User: Which surface of this ArsR family transcriptional regulator does my nanobody cover?

Target: MRNLDPASLDAAALLEAATAATNRSVRAWILRLLRWGAGASNSETLTGLLETIGLRLPRATVEIQGQWLAARGYVRIKQFEHVSVYELTRLGDEVGRGVVVDPEVTPIRLADVEDDEAVLAAVRAPPRPFG

Starting nanobody: QVKLQQSGGGLVQPGGSLRLSCAASESVSSDDYMGWYRQAPGNQRELVATINDEGIATYADSVKGRFTISRDNAKNTVYLQMNNLEPGDTAVYYCNLNDLRKSDDDDLYWGQGTQVTVSS

Advisor: It covers target Ala70 to Arg76, the stretch from Thr89 to Leu91, and a loop around Val100 and Val101, with each chain numbered sequentially. All structures and substitution effects here are computed, not measured.

User: What does Tyr33Gly/Arg101Tyr do to the binder?

Advisor: The modelled interaction gets stronger, making this the running best. The contacts do not explain why. In CDR1, Tyr33 gives up a hydrogen bond to the target's Ala70 backbone and packing against Ala71, Arg72 and Gly73. Binder Asp31 loses its salt bridge to target Arg76, and Tyr101 in CDR3 finds no lasting partner.

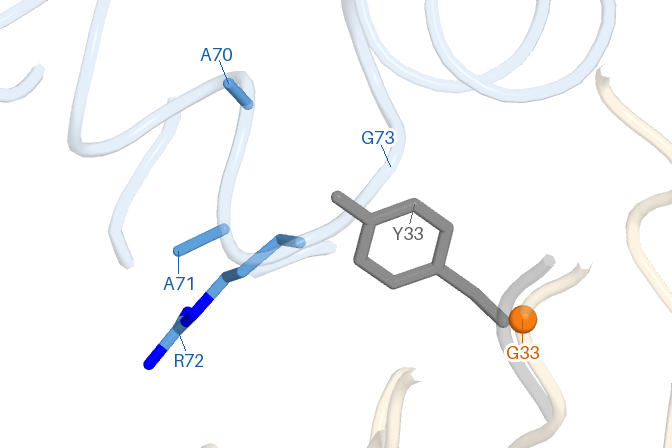
Tyr33Gly is shown beside target Ala70 to Gly73, with the old side chain gray, the new one orange and target residues blue. Each close-up shows one of several predicted models, with close polar atoms joined by dashes; some don't hold up in repeat predictions, and the text doesn't count them.

User: And Leu100Phe/Ser103Thr/Asp106Met, in CDR3?

Advisor: Predicted binding is far weaker, and the variant cannot be placed reliably. Previously, Leu100 lay against target Arg76 and Thr89, while Asp106 formed a salt bridge with that arginine. Added bulk or lost charge could be responsible.

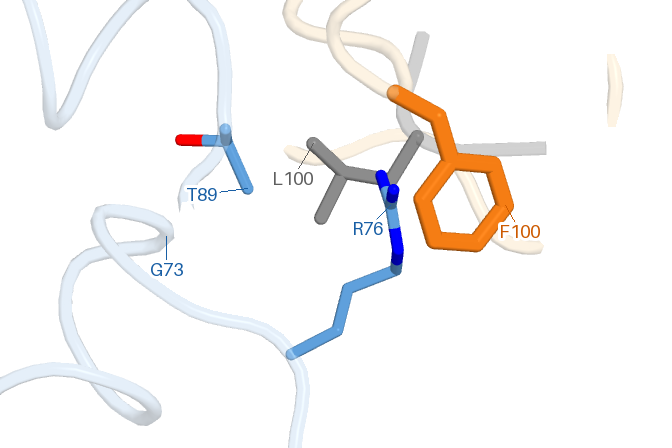
Leu100Phe is overlaid on the earlier pose, near target Gly73, Arg76 and Thr89.

User: What about Thr50Ile alone?

Advisor: It greatly weakens the modelled interaction, leaving no dependable pose. Thr50 in CDR2 only grazes target Ala71 and Arg72, so perhaps the larger isoleucine does not fit, or the hydroxyl matters within the nanobody.

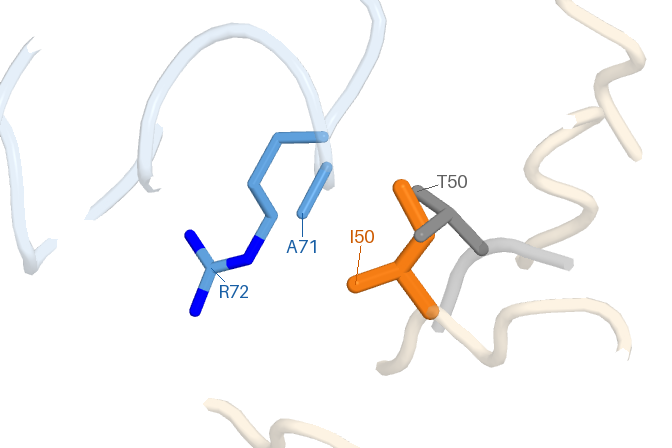
Thr50Ile appears with target Ala71 and Arg72.

User: How does Gly33Tyr/Thr58Tyr/Asn98Leu fare?

Advisor: The predicted interaction strengthens, and this becomes the running best, with Tyr101 retained. Tyr33 recovers its original contacts. Tyr58 in CDR2 rests on target Arg72 without threonine's hydrogen bond. In CDR3, Leu98 trades asparagine's hydrogen bond to the target's Gly73 backbone for packing there, and still touches target Leu91. A nonpolar side chain plausibly suits that patch, though no single substitution can take the credit.

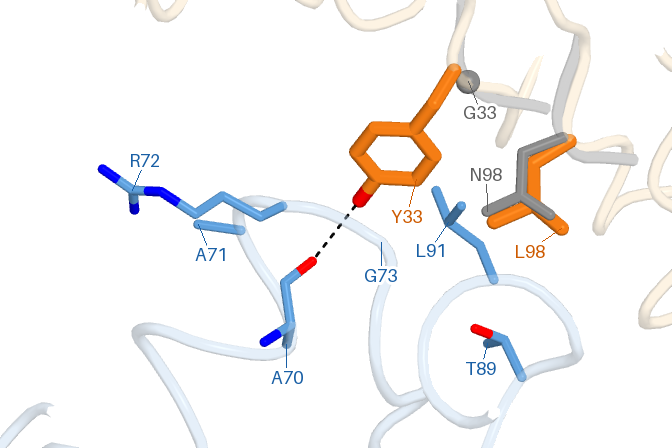
Asn98Leu and Gly33Tyr are shown with target Ala70 to Gly73, Thr89 and Leu91.

User: What happens with Tyr58Asp/Asn96Gly/Asp106Phe?

Advisor: The modelled interaction becomes much weaker, despite a new salt bridge from Asp58 to target Arg72. Phe106 loses aspartate's packing on target Thr89 and Arg90 and its hydrogen bond to the latter's backbone, while Gly96 loses a faint contact with target Leu91. These losses, or removal of the tyrosine ring, may outweigh the charge pair.

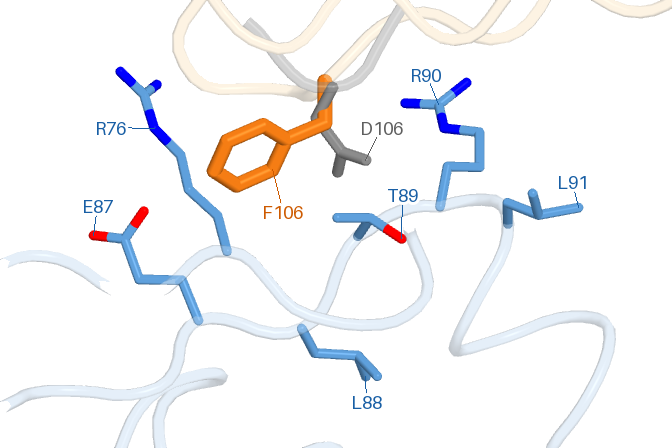
Asp106Phe is drawn with target Arg76 and Glu87 to Leu91.

User: And Leu98Ile/Asp106Glu/Asp107Asn?

Advisor: Predicted binding weakens. Ile98 keeps target Leu91 but loses Gly73, Glu106 holds no steady contact, and binder Leu108 slips off target Leu91. Asn107 merely brushes target Arg90, as aspartate did. Shape may matter here even where chemistry is conserved.

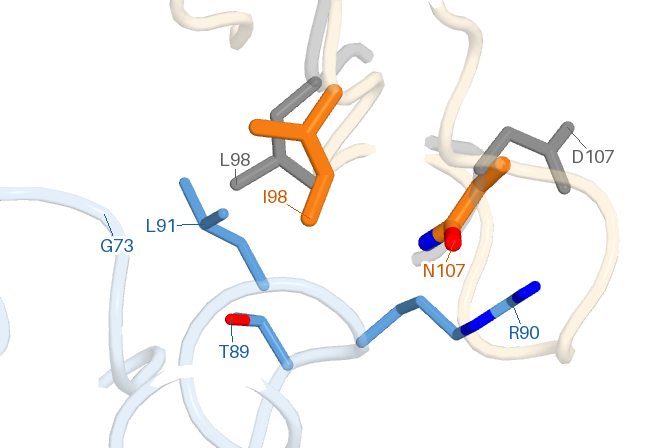
Leu98Ile and Asp107Asn appear with target Gly73 and Thr89 to Leu91.

User: Does Asp107Leu matter?

Advisor: The modelled interaction is about the same, so the running best stands. Only a glancing contact with target Arg90 disappears, suggesting this side chain contributes little.

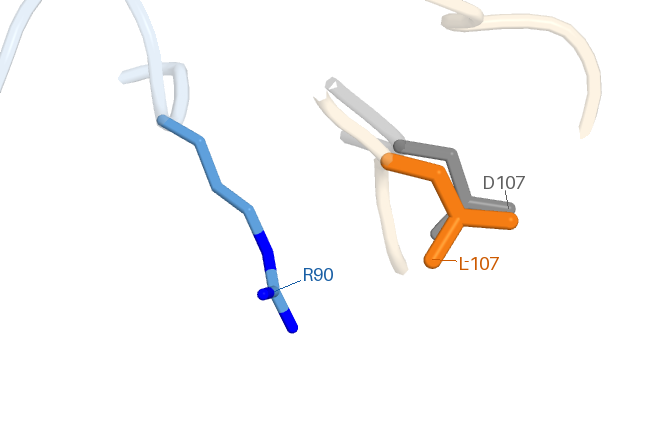
Asp107Leu is shown near target Arg90.

User: What about Asp105Gly?

Advisor: Predicted strength hardly moves, and the substitution is not kept. Binder Asp107 gains a hydrogen bond to the target's Arg90 backbone while Leu100 leaves target Thr89, possibly an even trade.

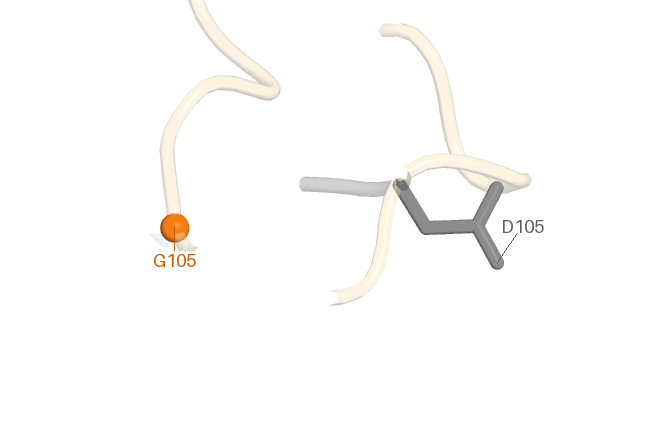
Asp105Gly is shown with the old binder overlaid on the new pose.

User: And Asp105Gln/Leu108Val?

Advisor: This variant is weaker in the prediction. Leu108 in CDR3 lies against target Arg90 and Leu91, whereas the shorter valine misses Leu91. That lost hydrophobic contact is a plausible cause, although Gln105 also drops a marginal contact with target Arg76 and removes a negative charge.

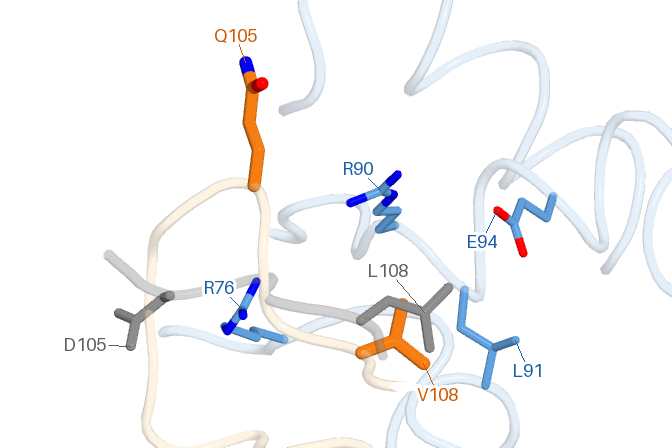
Leu108Val and Asp105Gln appear with target Arg76, Arg90, Leu91 and Glu94.

User: What does Asp106Trp do?

Advisor: It leaves predicted binding essentially level, and Asp106 stays. Tryptophan loses the contacts with target Thr89 and Arg90, so those seem dispensable, and the earlier setbacks involving position 106 may owe more to the accompanying substitutions.

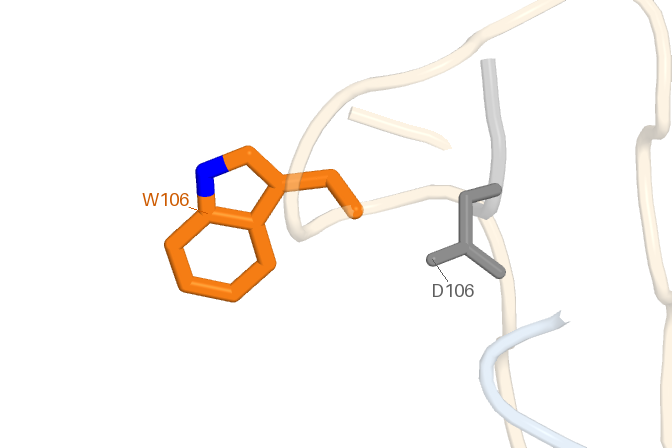
Asp106Trp is drawn with the old binder placed on the new pose.

User: How about Asp105Leu/Leu108Ile?

Advisor: The modelled interaction gets weaker. Ile108 still meets target Arg90 and Leu91, and Leu105 loses only a light touch on target Arg76, so the contacts offer no clear explanation.

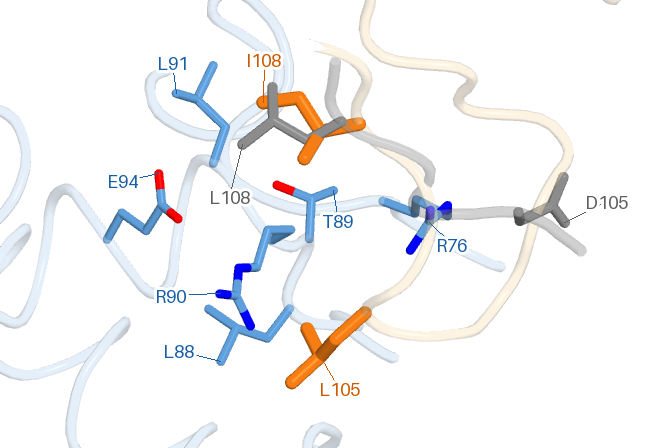
Leu108Ile and Asp105Leu are shown with target Arg76, Leu88 to Leu91, and Glu94.

User: And Leu100Val/Asp106Asn/Leu108Lys?

Advisor: Computed binding weakens sharply, with no trustworthy pose. The original residues together cover target Thr89, Arg90 and Leu91. Lysine would put positive charge beside that arginine and leucine, a likely mismatch, though its effect is not isolated.

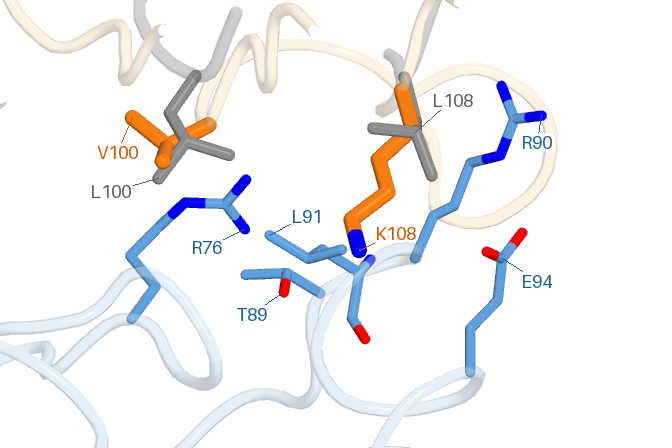
Leu108Lys and Leu100Val are overlaid on the earlier pose, near target Arg76, Thr89 to Leu91, and Glu94.

User: What comes of Lys102Asp?

Advisor: A stronger modelled interaction, and a new running best. Lys102 had no stable partner, whereas Asp102 and its CDR3 neighbor Ser103 both hydrogen-bond through their backbones to target Arg76. Binder Asp104 and Asp105 gain salt bridges to target Lys78 and Arg90 respectively, although Leu100 leaves target Thr89. Reversing the charge probably helps the whole loop settle against this basic surface.

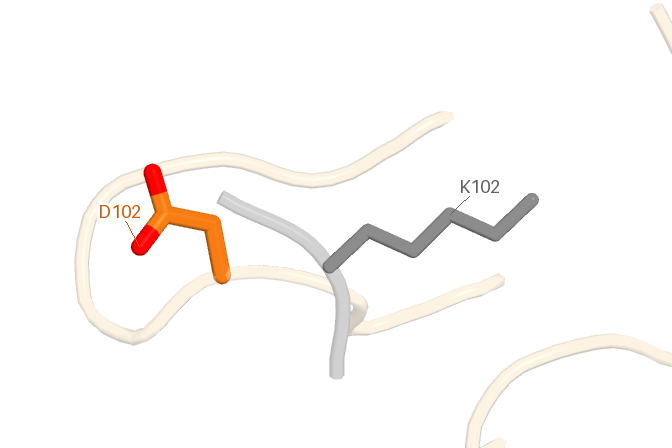
Lys102Asp is shown in close-up.

User: And Leu98Lys?

Advisor: The predicted interaction is far weaker, and the binder's placement becomes uncertain. Leu98 nestles against target Gly73, Thr89 and Leu91, where burying a charge would probably be costly.

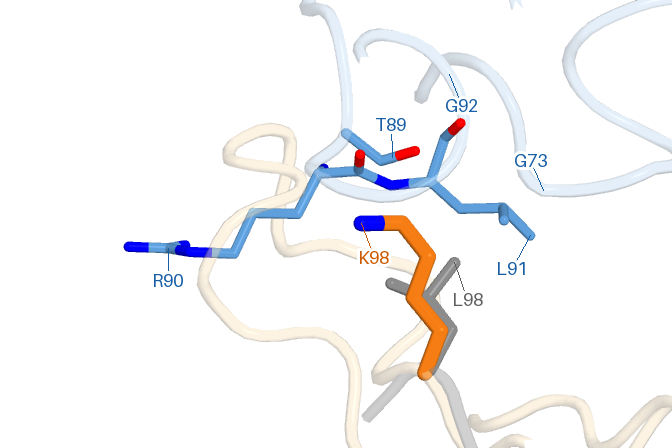
Leu98Lys is overlaid on the earlier pose, beside target Gly73 and Thr89 to Gly92.

User: What about Ser29Pro/Asp104Gly?

Advisor: There is little change in predicted binding, so neither is kept. Position 29 in CDR1 makes no steady contact either way. Gly104 loses the salt bridge to target Lys78 but also removes a like charge near target Glu87, which may compensate. Backbone bonding to target Arg76 shifts from binder Asp102 and Ser103 to Tyr101.

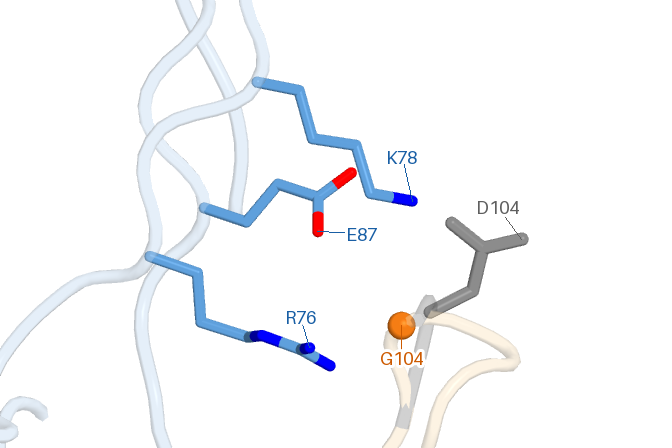
Asp104Gly appears with target Arg76, Lys78 and Glu87.

User: And Glu54Asp/Asp104Gly/Asp105Gly?

Advisor: Modelled strength is again similar, and the running best stands. Position 54 in CDR2 stays unengaged. The salt bridges to target Lys78 and Arg90 vanish, suggesting they are not essential, while binder Tyr101 again takes over backbone bonding to target Arg76.

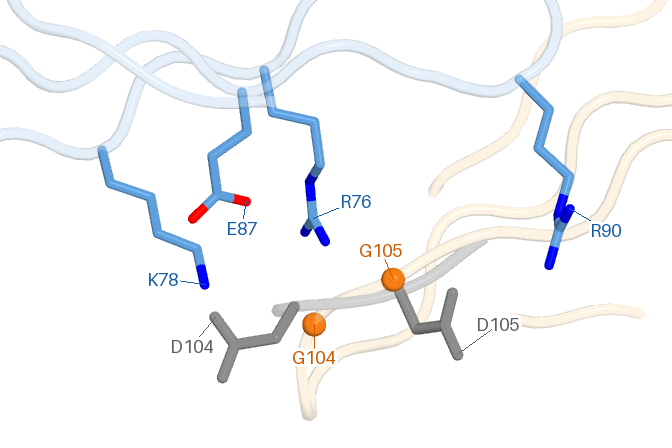
Asp104Gly and Asp105Gly are shown with target Arg76, Lys78, Glu87 and Arg90.

User: Which design is best overall?

Advisor: The one carrying Thr58Tyr/Asn98Leu/Arg101Tyr/Lys102Asp, with a confidently modelled interface and far stronger predicted binding than the start.

Its sequence: QVKLQQSGGGLVQPGGSLRLSCAASESVSSDDYMGWYRQAPGNQRELVATINDEGIAYYADSVKGRFTISRDNAKNTVYLQMNNLEPGDTAVYYCNLLDLYDSDDDDLYWGQGTQVTVSS

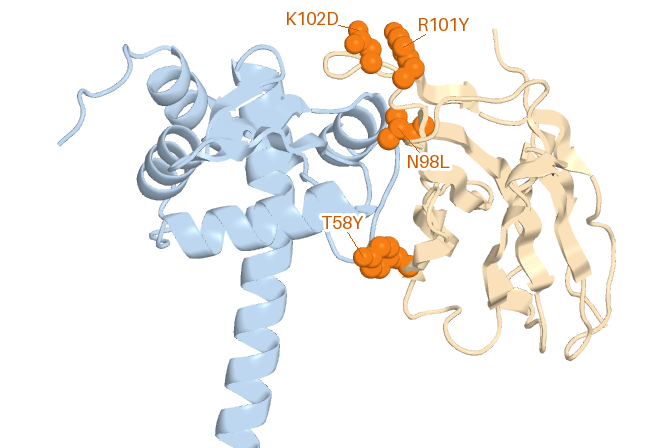
The whole complex shows the target in pale blue and the binder in pale orange, with side chains that differ from the start as orange spheres.

User: What does this target want from a binder?

Advisor: The predictions favor leucines at binder positions 98 and 108 against target Leu91, and aspartate over lysine at 102, with CDR3 backbone bonding to target Arg76. Tyrosines at 33 and 58 cover the region around target Arg72, though neither's contribution is isolated. The framework, untested at these positions, holds the target's Val100 through Tyr37 and Trp110, and its Val101 through Gln44 and the backbones of Arg45 and Leu47.

Binder positions 104 to 107 tolerate some substitutions. The predictions argue against lysine at 98 and isoleucine at 50 and, less certainly because other substitutions came with them, against replacing Leu100 or Leu108.